Designing a minibinder for a Bacillaceae arsenate reductase

The target is a thioredoxin-coupled arsenate reductase from Bacillaceae, an enzyme that reduces arsenate to arsenite. The binder is a helical protein of 83 residues.

Target sequence: MTNNLLYFLSPHHNRSVIAEAWAEKSKLANWSFISSSWDGVMRDPLSIKAMQEVNIDLTTKPTQQLNNVLLEKASCIIAIYDFQNDPVPPLPSRFKNKLVQWNIPAPLKTSIDDIEKWAKYQEVCDTIAVNVKDLEGTLNFTY

Starting binder: MSRFEELAAAFVRDALGLSPEEIERRMREIEAAAEAEGRPFNFVEITELARRKLKDREDFARFLEIMAVLRKKYRAREFLGLQ

Folding the sequences together gives this model.
Amino acid sequence: MTNNLLYFLSPHHNRSVIAEAWAEKSKLANWSFISSSWDGVMRDPLSIKAMQEVNIDLTTKPTQQLNNVLLEKASCIIAIYDFQNDPVPPLPSRFKNKLVQWNIPAPLKTSIDDIEKWAKYQEVCDTIAVNVKDLEGTLNFTY
Amino acid sequence: MSRFEELAAAFVRDALGLSPEEIERRMREIEAAAEAEGRPFNFVEITELARRKLKDREDFARFLEIMAVLRKKYRAREFLGLQ
Repeated sequence: MTNNLLYFLSPHHNRSVIAEAWAEKSKLANWSFISSSWDGVMRDPLSIKAMQEVNIDLTTKPTQQLNNVLLEKASCIIAIYDFQNDPVPPLPSRFKNKLVQWNIPAPLKTSIDDIEKWAKYQEVCDTIAVNVKDLEGTLNFTY
Repeated sequence: MSRFEELAAAFVRDALGLSPEEIERRMREIEAAAEAEGRPFNFVEITELARRKLKDREDFARFLEIMAVLRKKYRAREFLGLQ
């Protein structure tokens, strides 16, 4: 039995841990999942709230920074960030052949009220769920 | 305008006045339309439409509460294969 590692990354440990949590619910047999961040480890309370609404408790998942051991071990790396407004993942070029990138903007933090932030986190969580569900068709055929 | 888009627009227009049973029925129709059209089903388009149409902030917050309940039910079905 082959056990492949899927490593989710995002600038802060919100989008990547959301993806890890959805992937654990998916039908990706023979895969293990882990997530890290490359620019900080803060967990936004509104991301926790939006995932709680779908019965997923992010507080049980430890925060962690990008890890070179996990980069080497991973069969596939997925970087989740805003292509326009976030810095690119700081990965050595040797990982490029197993890197997938998802363009998913973070909620705005300075100019919108809490209701708009909540709507944006619901949208982020759902967008990630769709992307993770689509992996079932892609990863089952590739590996 | 596609059937999905027509149903989504009608749902946003009516949702705050619907019973829980009517909300669930409307959402199943929207889901069936998305499947028939080969499009991924998610709540982003519906929420963005509500943000444009529901200018009253309290009404939009009430709509987000409805969406939270629906997101819970839909994701349980999709990922757990139950209900």

The site is mostly helical, spanning the target's Asp113 to Lys133 and neighboring patches around Trp22 and Val54. All structures and outcomes here are computed predictions, unverified by experiment. Each step mutates the running best and is compared with it. Mutations always refer to the binder.

1. The binder's Lys72, in helix 4, rests against the target's Glu53 and Asn55. Does K72P weaken or strengthen the association? Result: It is predicted to weaken it. No reliable bound arrangement emerges, probably because proline disrupts the helix that supplies most of the interface. The starting design stays.

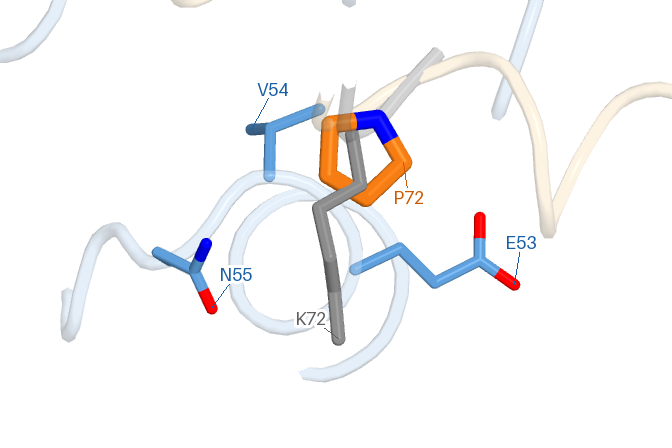
K72P near the target's Glu53, Val54 and Asn55, with the old side chain gray, the new one orange and target residues blue. Only one of the repeated predictions is pictured each time, with dashes for its possible hydrogen bonds; the description keeps to bonds found in a majority of the models.

2. The binder's Leu80, in the tail after helix 4, has no lasting target contact. How does L80P change affinity? Result: It probably raises it, and the mutation is kept. Pro80 meets the target's Ser26 and Lys27, while the binder's Phe79 gains contact with target Ala129. Here in a loop, proline may hold the backbone in a useful shape.

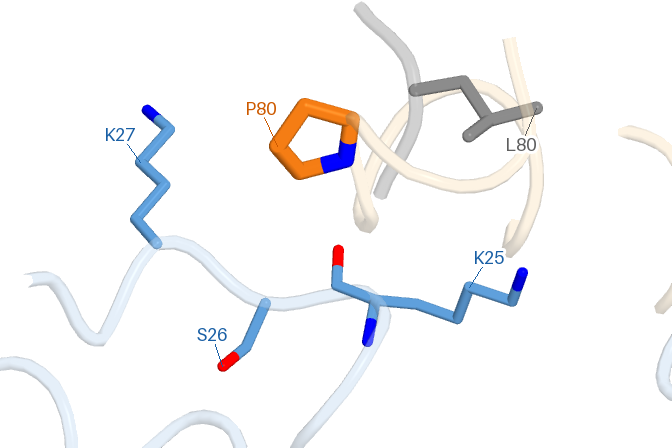
L80P beside the target's Lys25, Ser26 and Lys27.

3. The binder's Phe43, in helix 3, makes a backbone hydrogen bond to target Asp126, and its Ala61, in helix 4, touches target Ile115. Suppose F43M and A61V were present. Would this become a poorer binder? Result: Yes, a poorer one is predicted, so both are dropped. Val61 still touches Ile115, but Met43 loses its contact, and the tail loses a backbone hydrogen bond to target Lys25. Either mutation could be responsible.

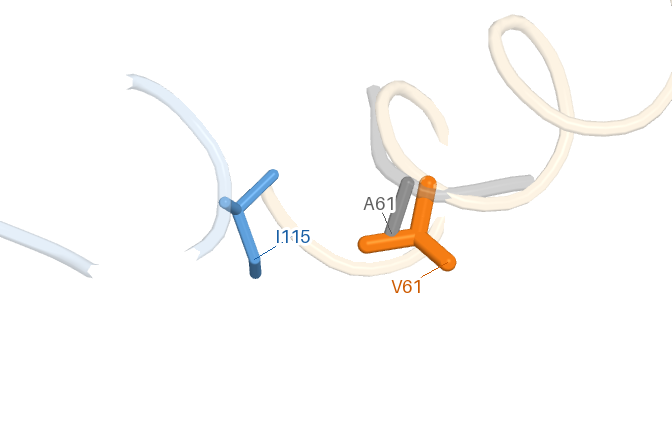
A61V next to the target's Ile115.

4. The binder's Arg75, in helix 4, lies against the target's Trp22 and Ala129 and forms a salt bridge with Asp126, the residue that binder Phe43 also bonds to. Do F43L and R75Y weaken or strengthen the association? Result: They greatly strengthen it in the model, and both carry forward. Leu43 only grazes Asp126. Tyr75 contacts Trp22, Val54 and Ala129 and hydrogen-bonds to Asp126. A ring with a polar tip plausibly suits this greasy patch with an acidic edge, though neither mutation is tested alone.

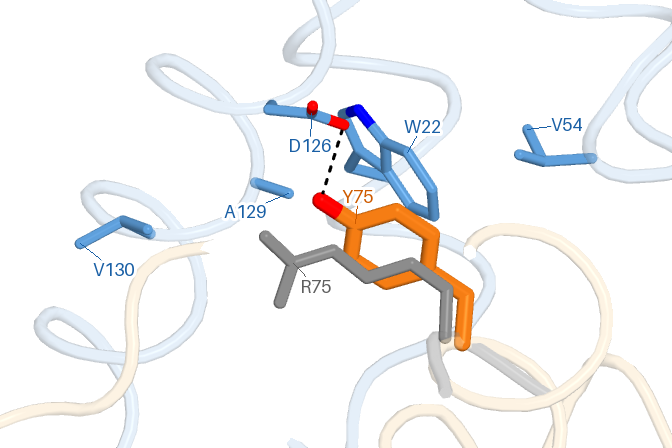
R75Y among the target's Trp22, Val54, Asp126 and Ala129.

5. The binder's Glu78, at the end of helix 4, hydrogen-bonds through its backbone to target Lys133. How does E78K change affinity? Result: It probably leaves it about unchanged, and is not kept. The bond persists, and its reliance on the backbone may explain why reversing the charge matters little.

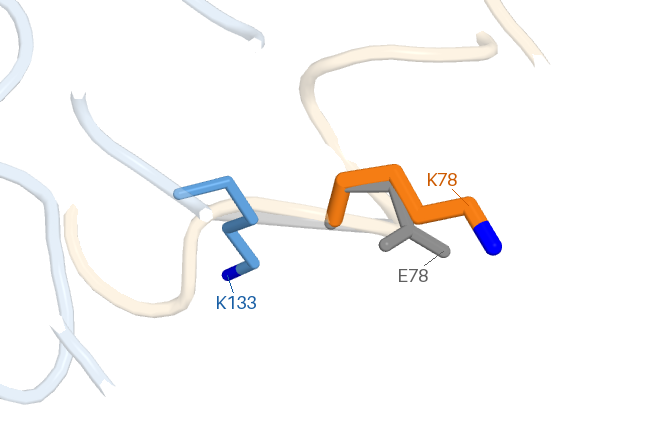
E78K beside the target's Lys133.

6. The binder's Ala61 touches target Ile115, its Lys72 touches Asn55, and its Phe79 nestles among Trp22, Lys25, Ser26, Ala129 and Lys133. Would A61W, K72H and F79D make it a poorer binder? Result: Yes, a far poorer one by prediction, and all are discarded. The model cannot place it with confidence. Tryptophan may crowd position 61, or aspartate may be too small and charged to replace the ring.

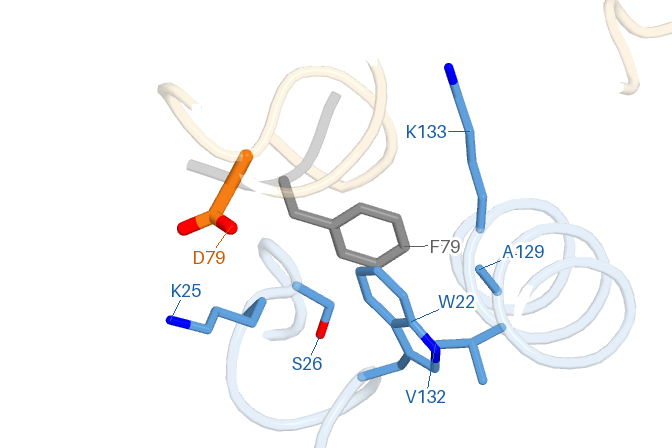
F79D near the target's Trp22, Lys25, Ala129 and Lys133.

7. The binder's Arg51, in helix 3, forms salt bridges with the target's Glu116 and Glu123. Its Arg71, in helix 4, pairs with Asp126 and touches Gln122. Do R51L and R71Y weaken or strengthen the association? Result: They are expected to weaken it sharply, and are rejected. No dependable complex emerges. Removing two positive charges from this acidic face is a likely cause, though their shares are unknown.

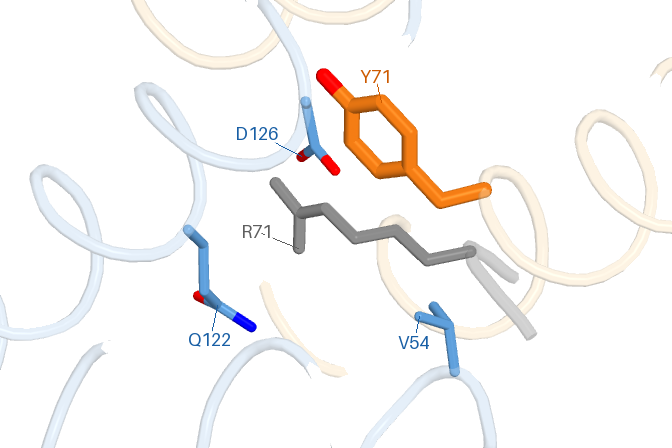
R71Y near the target's Val54, Gln122 and Asp126.

8. The binder's Arg57, in helix 4, forms a salt bridge with target Asp113 and touches Ile115. Its tail residue Leu82 lies on Lys25 and Ile56. How do R57H and L82T change affinity? Result: They probably lower it, so neither is kept. His57 hydrogen-bonds to Asp113 without the salt bridge or Ile115 contact, and Thr82 just brushes Lys25. Both replacements may be too short.

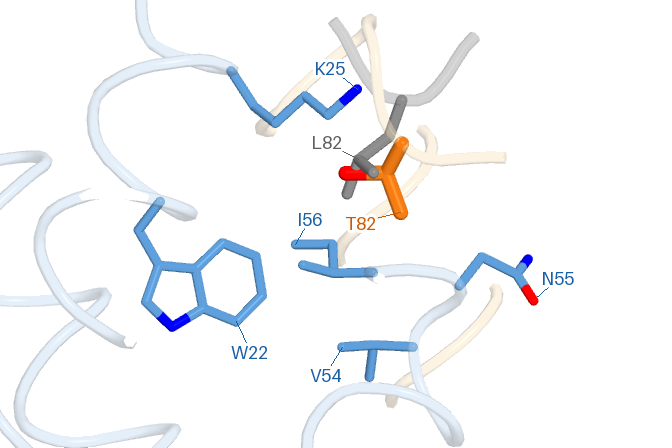
L82T near the target's Lys25 and Ile56.

9. The binder's Glu48, in helix 3, sits near the like-charged target Glu123. With E48Q, would this be a poorer binder? Result: No, it is predicted to be about as good, and the running best stands. Gln48 hydrogen-bonds to Glu123, but binder Thr47 loses contact with that residue, perhaps offsetting the gain.

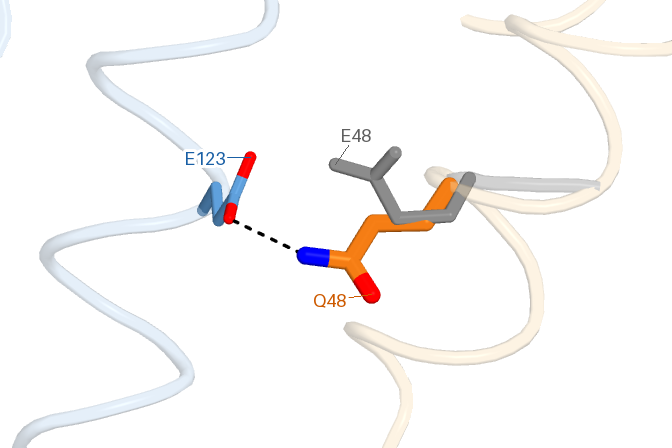
E48Q facing the target's Glu123.

10. The binder's Phe60, in helix 4, covers the target's Ile115 and Ala119. Does F60L weaken or strengthen the association? Result: Neither, in the model, and Phe60 stays. Leu60 keeps only the Ile115 contact, suggesting that a smaller hydrophobic side chain suffices here.

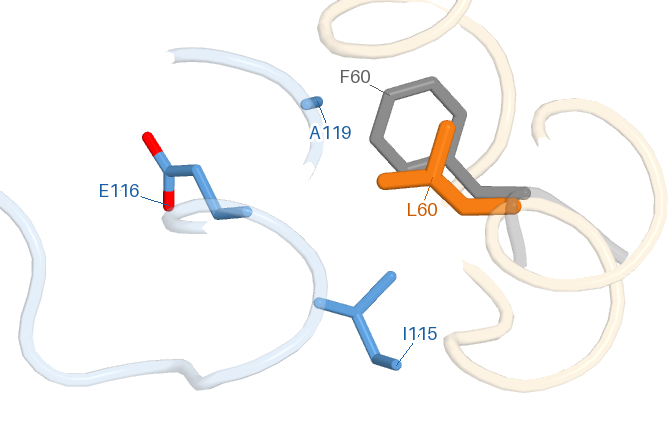
F60L by the target's Ile115, Glu116 and Ala119.

11. The binder's Arg57 pairs with target Asp113, while its Phe79 and Leu82 cover the area around Trp22, Lys25 and Ile56. How do R57A, F79H and L82V change affinity? Result: They probably lower it greatly, and are dropped. The binder's placement becomes uncertain, perhaps because both ends of the interface lose their grip at once.

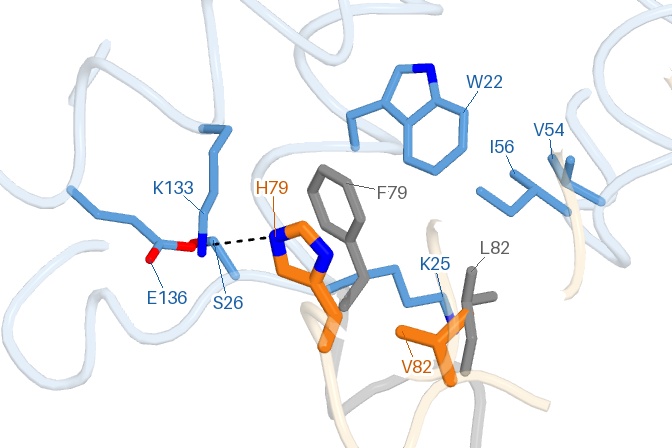
F79H and L82V near the target's Trp22, Lys25, Ile56 and Lys133.

12. The binder's Leu43 grazes target Asp126, and its Phe79 sits between Trp22 and Lys133. Suppose L43R and F79I were present. Would binding suffer? Result: Yes, severely by prediction, so both are rejected. Neither new residue holds a contact, and binder Phe60 leaves the target's Ile115 and Ala119. Branched isoleucine may fit poorly where a flat ring lay, though Arg43 could also contribute.

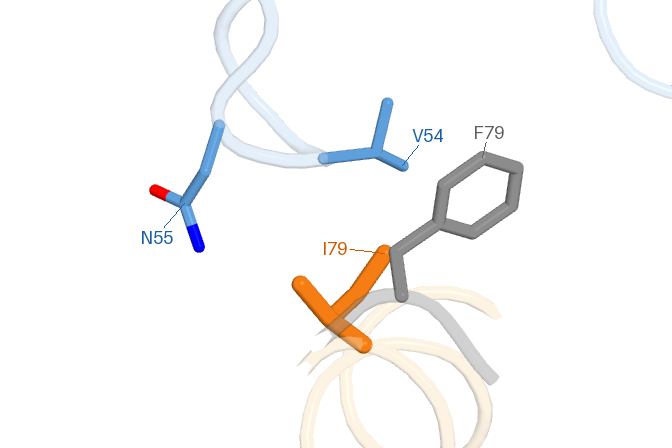
F79I with the target's Val54 and Asn55, the earlier binder overlaid on the variant's pose.

13. The binder's Arg51 bridges the target's Glu116 and Glu123, and its Tyr75 spans Trp22, Val54, Asp126 and Ala129. Do R51Y and Y75S weaken or strengthen the association? Result: They weaken it greatly in the model, and are discarded. The binder docks differently, with Tyr51 at the target's Trp22, Ser26 and Lys133, and Ser75 skimming Trp118. Losing both the salt bridges and the ring at 75 probably unseats it.

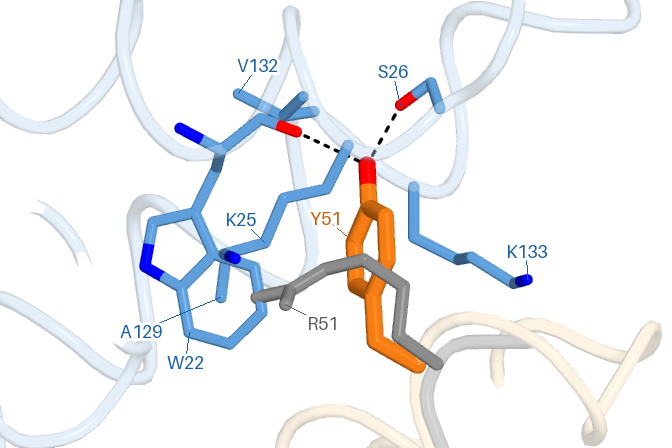
R51Y near the target's Trp22, Ser26 and Lys133, the earlier binder overlaid on the variant's pose.

14. The binder's Arg51 pairs with the target's Glu116 and Glu123, and its Phe79 touches Ala129 and the Trp22 patch. How do R51Q and F79Y change affinity? Result: They probably lower it, and are not kept. Tyr79 retains most of the ring's contacts and hydrogen-bonds to the Ala129 backbone, whereas Gln51 hardly reaches the glutamates. The lost salt bridges are the likelier cause, but this is not isolated.

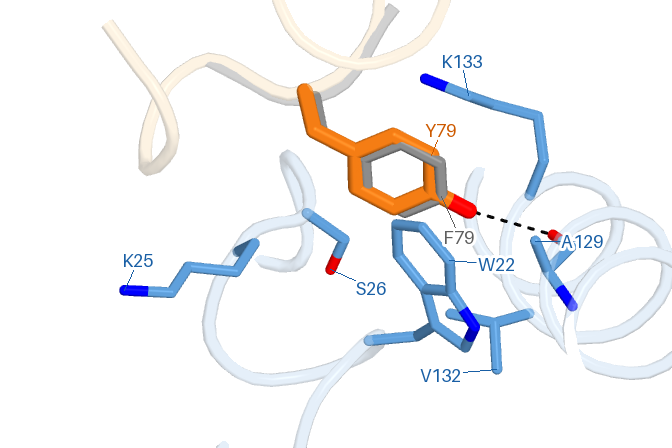
F79Y among the target's Trp22, Lys25, Ala129 and Lys133.

15. Along helix 4, the binder's Arg57 pairs with target Asp113, its Ala68 touches Glu53, and its Tyr75 lies on Trp22 and bonds to Asp126. Would R57A, A68K and Y75L make it a poorer binder? Result: Yes, a much poorer one is expected, and all are dropped. No convincing bound structure appears. Alanine and leucine cannot make the old polar bonds, and lysine may crowd position 68.

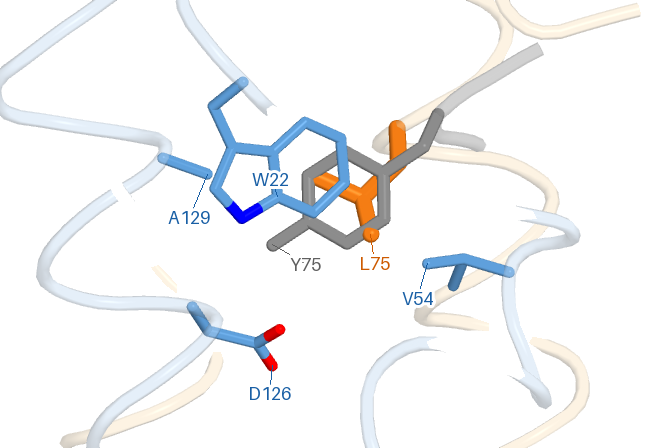
Y75L near the target's Trp22, Val54, Asp126 and Ala129.

16. The binder's Phe41, in the loop before helix 3, has no lasting target contact. Its Val44 touches the target's Glu123 and Asp126, and its Glu48 lies near Glu123. Do F41L, V44A and E48Q weaken or strengthen the association? Result: They are predicted to strengthen it, and all carry forward. Leu41 grazes Val130, while Ala44 touches Glu123 and Gln48 hydrogen-bonds to it. The binder's Pro40, Asn42 and Leu43 gain contacts with Val130, Thr127 and Asp126, respectively. Since E48Q alone changed little, the smaller side chains may help by letting this segment settle closer.

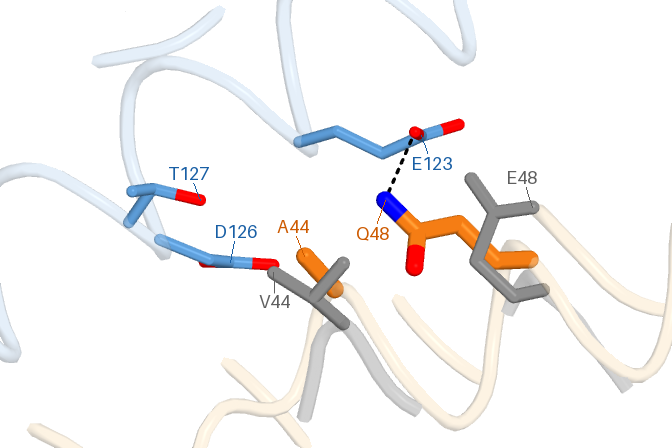
V44A and E48Q beside the target's Glu123, Asp126 and Thr127.

17. The binder's Ala44 touches target Glu123, and its Arg51 pairs with Glu116 and Glu123. How do A44V and R51A change affinity? Result: They probably lower it, so both are rejected. Val44 regains Asp126, but Ala51 loses contact, and binder Asn42, Leu43 and Thr47 give up contacts too. Added bulk, lost charge or both could explain this.

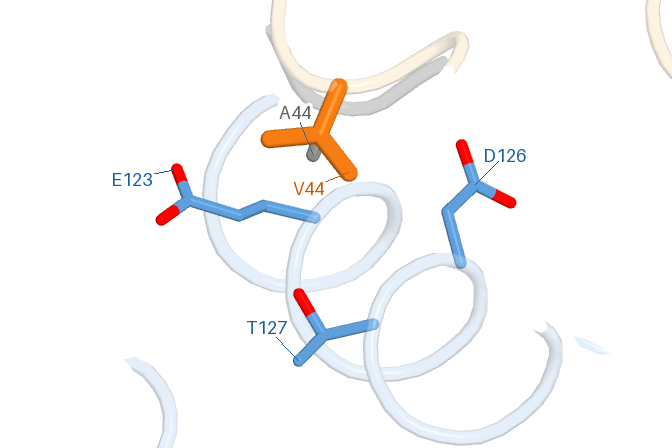
A44V beside the target's Glu123, Asp126 and Thr127.

The best design comes from step 16 and carries F41L, F43L, V44A, E48Q, R75Y and L80P. It is predicted to bind far better than the start, with a confidently modelled interface.

Final binder: MSRFEELAAAFVRDALGLSPEEIERRMREIEAAAEAEGRPLNLAEITQLARRKLKDREDFARFLEIMAVLRKKYYAREFPGLQ

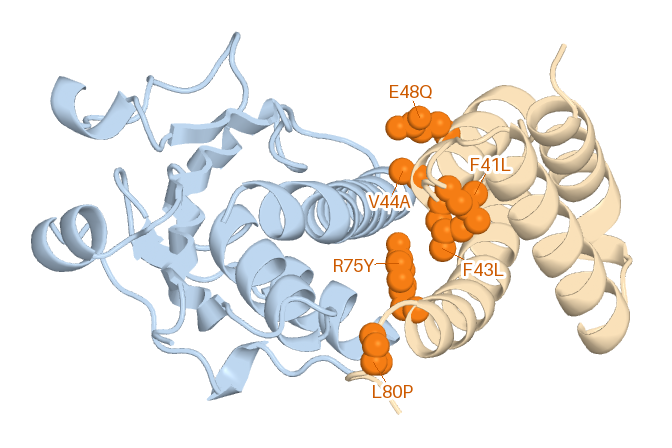
The final complex, with the target pale blue, the binder pale orange and side chains that differ from the start as orange spheres.

What does this target want from a binder? The predictions favor aromatic rings at its Trp22 and Ala129 patch: tyrosine at binder position 75, which also bonds to Asp126, and phenylalanine at 79. They favor arginines at 51, 57 and 71, facing the target's Glu116 and Glu123, Asp113, and Glu53 and Asp126, respectively. These preferences rest on combined mutations, so individual contributions remain uncertain.

Elsewhere on the binder, the models favor proline at 80, leucine at 82, phenylalanine or leucine at 60, and alanine at 61 and 68. Around the start of helix 3, they favor leucines at 41 and 43 together with Ala44 and neutral Gln48. They argue against proline at 72 within helix 4, added bulk at the close-fitting alanines, and giving up the aromatic rings at 75 and 79 or the arginines that meet the target's acids.